# Antibody Fv designs against a DUF488 domain-containing protein

Target, a DUF488 domain-containing protein from Methanosarcinales: MLKETYLAKMKQTGKENPDAAFIVVTRSAGHLLSPSWKLLNDYKDGRIDWAQYTERFRREMDCDLCRSEMKRIWDLSQTKDVYLVCFEKDGENCHRHILMGMMVERFGRQDIDRR

Starting Fv (heavy chain H:, light chain L:, each numbered sequentially; target residues have no prefix): VH: DVQLQESGPSLVKPSQTLSLTCSVTGDSIDYNSWSWIRKFPGNRLEYMGYVFFDDETGYNPSLKSRISITRDTSKNQYYLDLNSVTTEDTATYYCANYPGYYWGQGTLVTVSA VL: DIVLTQSPATLSVTPGNSVSLSCRASQSVDLGLHWYQQKSHESPRLLIKFASILESGIPSRFSGSGSGTDFTLSINSVETEDFGMYFCQQTEEENPTFGGGTKLEIK

All structures and binding outcomes here were computed, and none was measured.

Design 1. H:E56K/L:E94D replaced two glutamates. H:E56 had formed a salt bridge with R27, lain against S36 and W37, and hydrogen-bonded to the backbone of W37 and K38. L:E94 had touched W37 and hydrogen-bonded to N41. Upon mutation, the complex was predicted to form far less readily, and the starting Fv remained the incumbent. No reliable pose emerged. Lysine may have repelled R27, and the shorter aspartate may have missed N41, but the effects were not separated.

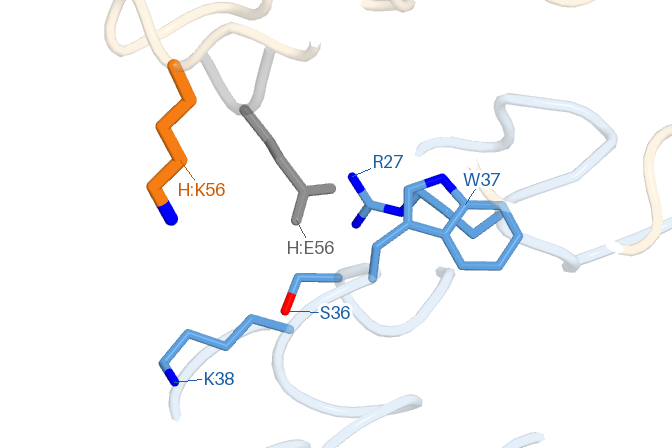
H:E56K laid onto the earlier pose beside R27, S36, W37 and K38, with the old side chain gray, the new one orange and target residues blue. Only one of the repeated predictions is pictured each time, with dashes for its possible hydrogen bonds; a bond that most other predictions lack is treated as absent in the text.

Design 2. H:F53S/H:E56I removed a ring that had rested on R27, H31 and L32, along with the glutamate paired with R27. This yielded a binder expected to grip the target far less firmly than the incumbent, and it was dropped. Its placement was uncertain, but losing both aromatic surface and charge around R27 was a plausible cause.

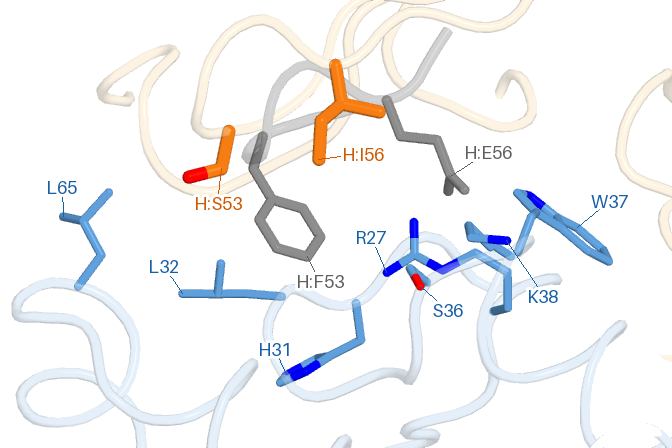
H:F53S/H:E56I with R27, H31, L32, W37 and nearby target residues.

Design 3. L:E94S was examined alone, changing the residue that met W37 and N41. Predicted binding was greatly diminished, and the incumbent stood. The Fv could not be placed with confidence. Serine was probably too short to reach either partner.

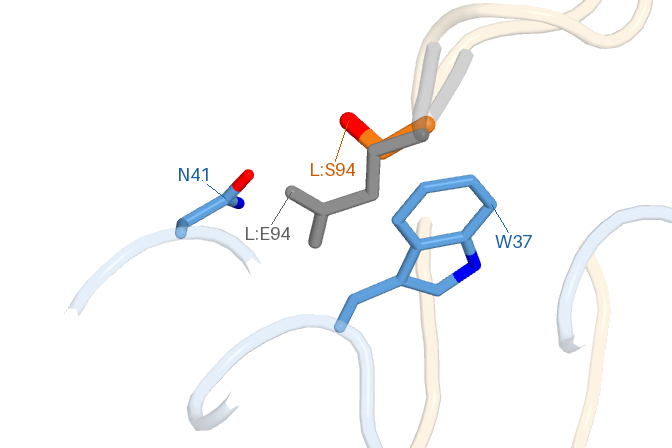
L:E94S laid onto the earlier pose beside W37 and N41.

Design 4. L:S52N altered a CDR-L2 serine that had only grazed K11. With asparagine, the modelled complex formed more readily, and this became the incumbent. The new residue also just grazed K11, but L:D30 now touched F87 and L:T91 gained backbone hydrogen bonding with S28. Any benefit therefore seemed indirect.

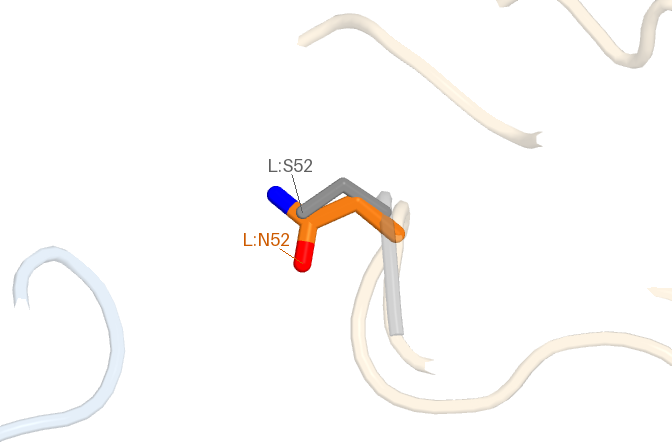
L:S52N, with no target residue close enough to draw.

Design 5. L:F50W enlarged a CDR-L2 ring seated against L7, V24, S28, A29 and F87. The resulting binder was predicted to grip about as firmly as the incumbent and was not kept. Tryptophan met the same residues, while L:I53 gained contact with K11 and L:T91 lost its hydrogen bonds to S28. The patch apparently accepted either ring.

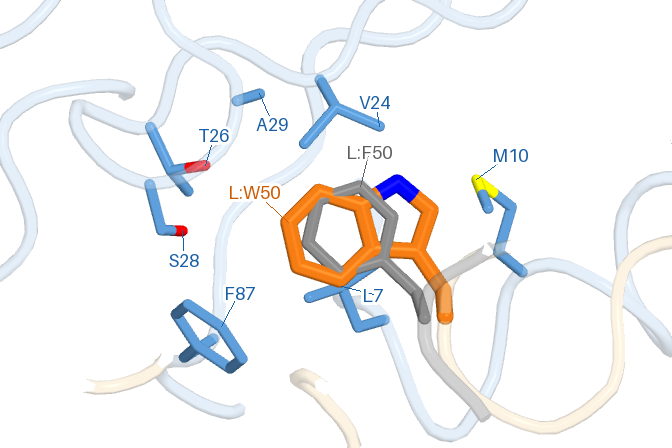
L:F50W among L7, M10, V24, T26, S28, A29 and F87.

Design 6. L:L31M was examined at a CDR-L1 leucine lying on L7 and A8. Computed binding was enhanced, and the mutation was carried forward. Methionine kept both contacts, and L:N52 and L:I53 settled against K11, although H:D30 left L65 and L:F50 left F87. The more flexible hydrophobic chain may have let the light chain sit better.

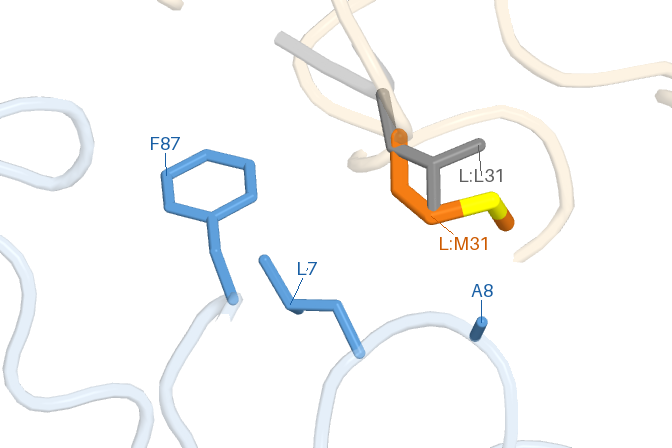
L:L31M beside L7, A8 and F87.

Design 7. H:Y31R/L:N52W replaced a CDR-H1 tyrosine touching L65 and the asparagine touching K11. Upon these mutations, the complex was predicted to form more readily, and both entered the incumbent. L:W52 covered M10 and K11, L:I53 lost K11, and H:R31 only brushed L32 and L65. The broad indole plausibly suited the long nonpolar stretches of methionine and lysine, though neither mutation was tested alone.

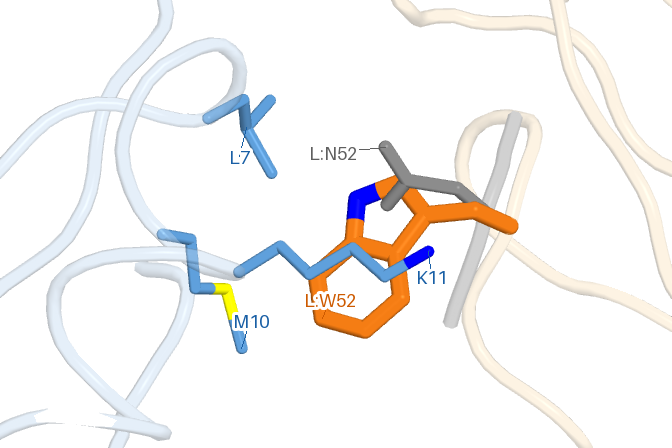
L:N52W beside L7, M10 and K11.

Design 8. L:E93I/L:E94W put hydrophobic residues into CDR-L3, where L:E93 had skimmed W37 and L:E94 had engaged W37 and N41. The pair yielded a far weaker predicted grip than the incumbent's and was discarded. There was no dependable pose to inspect. Tryptophan may have been too bulky at L:94 and unable to preserve the bond to N41.

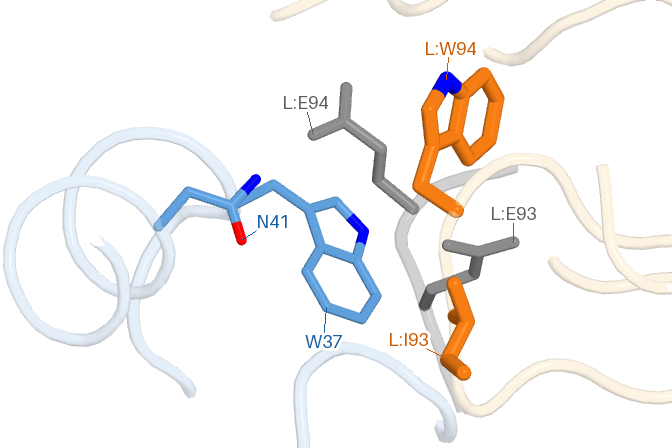
L:E93I/L:E94W laid onto the earlier pose beside W37 and N41.

Design 9. H:G58Y was examined at a CDR-H2 glycine with no consistent target contact. Predicted binding was essentially unaffected, and glycine stayed. Tyrosine found no lasting partner either, which probably explained the result. Elsewhere, L:F50 regained F87 and H:F53 lost R27.

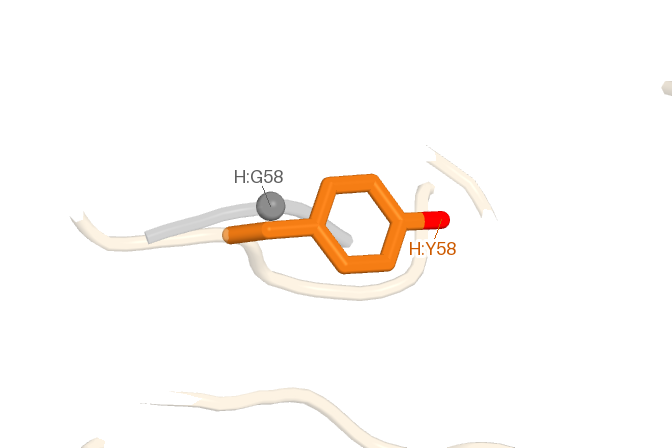
H:G58Y, with no target residue near enough to show.

Design 10. L:T91S/L:E94V changed a threonine resting on S28 and the glutamate contacting W37 and N41. After this exchange, the modelled complex formed far less readily, leaving the incumbent in place. L:S91 hydrogen-bonded to the S28 backbone, L:V94 touched W37 without bonding to N41, and H:E56 lost S36. Together with design 3, this suggested that L:94 needed polar reach as well as contact with W37, although L:T91S may have contributed.

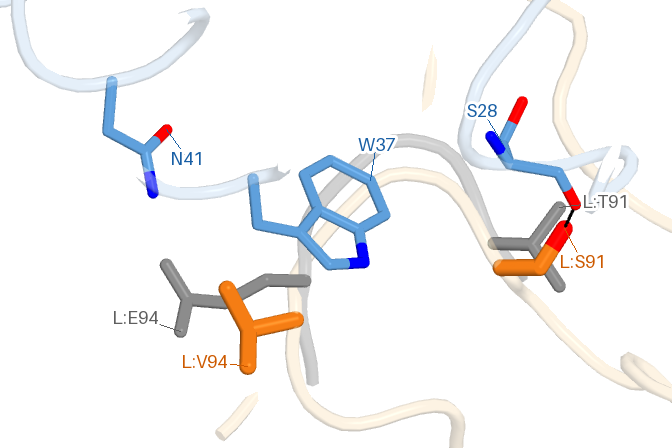
L:T91S/L:E94V with S28, W37 and N41.

Design 11. L:E92K reversed the charge of a CDR-L3 residue in marginal contact with W37 and K44. It yielded a binder expected to grip more firmly, which became the incumbent. Lysine lay against F87 but also brought its positive charge near K44. Contact between its hydrocarbon stem and the ring may have outweighed that repulsion.

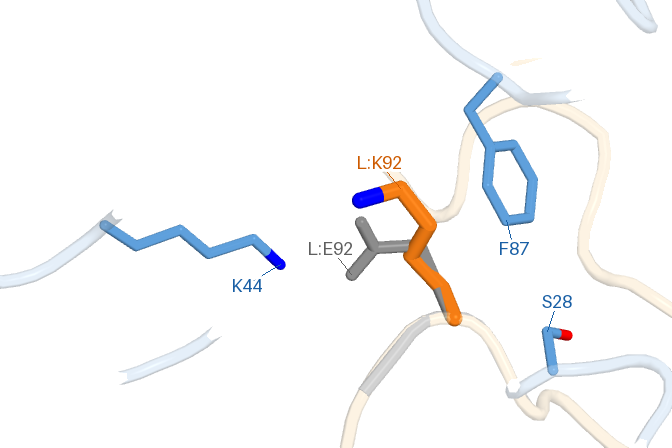
L:E92K beside S28, K44 and F87.

Design 12. The same reversal was examined next door with L:E93K, where glutamate had scarcely reached W37. Computed binding was about the same, and the mutation was not adopted. Lysine was equally peripheral, suggesting that charge mattered little here. L:K92 no longer sat close to K44, with no evident benefit.

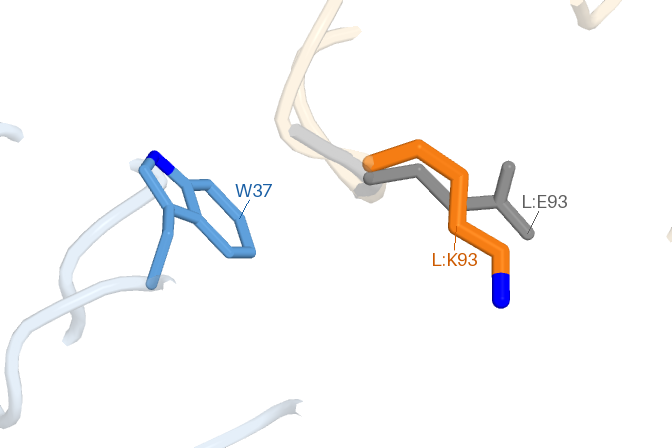
L:E93K beside W37.

Design 13. H:R31N shortened an arginine that by now leaned on L65. Upon mutation, the complex was predicted to form less readily, so arginine was retained. Asparagine only brushed L32 and L65. H:Y50 also lost a hydrogen bond to W37, H:Y98 lost contact with A29, and L:F50 lost S28. A longer side chain seemed useful for reaching L65.

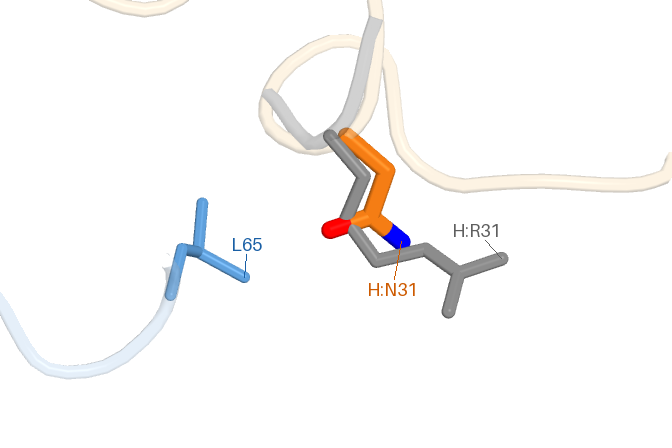
H:R31N beside L65.

Design 14. L:G32S/L:T91N replaced a glycine at the edge of F87 and the threonine that now both touched S28 and hydrogen-bonded to its backbone and side chain. This binder's predicted grip was less firm than the incumbent's, and it was set aside. L:S32 reached F87, but L:N91 kept only a bond to the S28 backbone. H:F52 gained G30 and H:Y98 bonded to the S28 backbone, while H:R31 lost L65 and L:F50 lost S28 and A29. The rearrangement around S28 may have cost more than it added, though either mutation could have caused it.

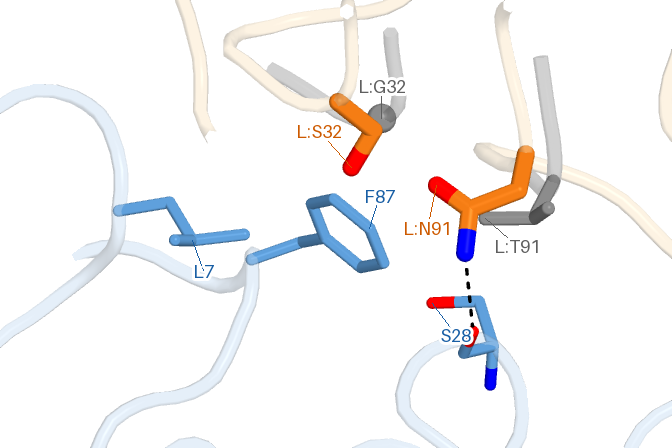
L:G32S/L:T91N with L7, S28 and F87.

Design 15. H:D54H/H:E56R was examined at the two CDR-H2 acids that formed salt bridges with R27. Predicted binding was diminished, and the incumbent was kept. H:H54 merely grazed C63, and H:R56 put positive charge near R27 without the former contacts to S36, W37 and K38. H:Y50 lost its bond to W37 and H:F53 lost R27, while L:F50 gained F87. Loss of charge pairing was the likely cause, consistent with designs 1 and 2.

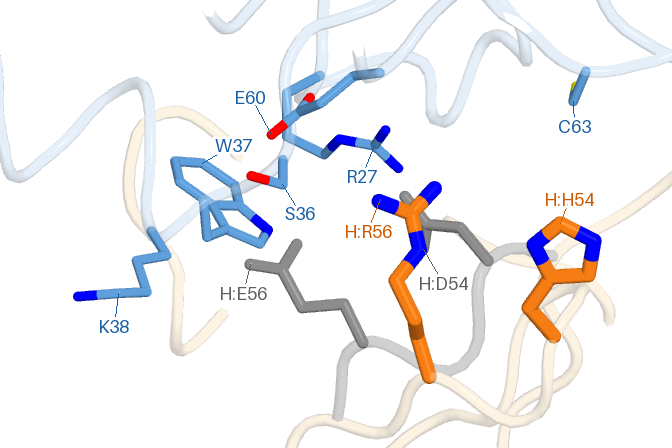
H:D54H/H:E56R with R27, S36, W37, K38, E60 and C63.

The best overall was design 11, predicted to bind far better than the starting Fv. It carried H:Y31R/L:L31M/L:S52W/L:E92K, with L:52 having passed through asparagine.

Final Fv: VH: DVQLQESGPSLVKPSQTLSLTCSVTGDSIDRNSWSWIRKFPGNRLEYMGYVFFDDETGYNPSLKSRISITRDTSKNQYYLDLNSVTTEDTATYYCANYPGYYWGQGTLVTVSA VL: DIVLTQSPATLSVTPGNSVSLSCRASQSVDMGLHWYQQKSHESPRLLIKFAWILESGIPSRFSGSGSGTDFTLSINSVETEDFGMYFCQQTKEENPTFGGGTKLEIK

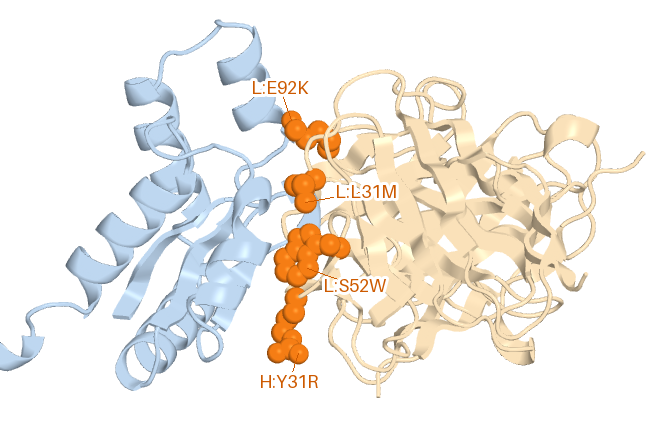
The final complex, with the target pale blue, the binder pale orange and side chains that differ from the start as orange spheres.

On the heavy chain, the predictions favored acids at H:54 and H:56 facing R27, with aromatics at H:50, H:52 and H:53 covering W37, R27, H31 and L32. H:Y98 lay on A29 and G30, although it, H:Y50 and H:F52 were never varied. At H:31, beside L65, a long side chain was preferred to asparagine.

On the light chain, they favored glutamate at L:94 for W37 and N41, and probably threonine at L:91 for S28. Nonpolar contact came from methionine at L:31 on L7 and A8, an aromatic at L:50 around L7 and V24, tryptophan at L:52 on M10 and K11, and lysine at L:92 on F87.

The predictions argued most strongly against replacing L:E94, since every design that did so fared far worse. They also disfavored removing the acids beside R27 or placing positive charge there, though those mutations were only tried in pairs. Extra bulk at L:50 or H:58 and charge reversal at L:93 offered no predicted gain.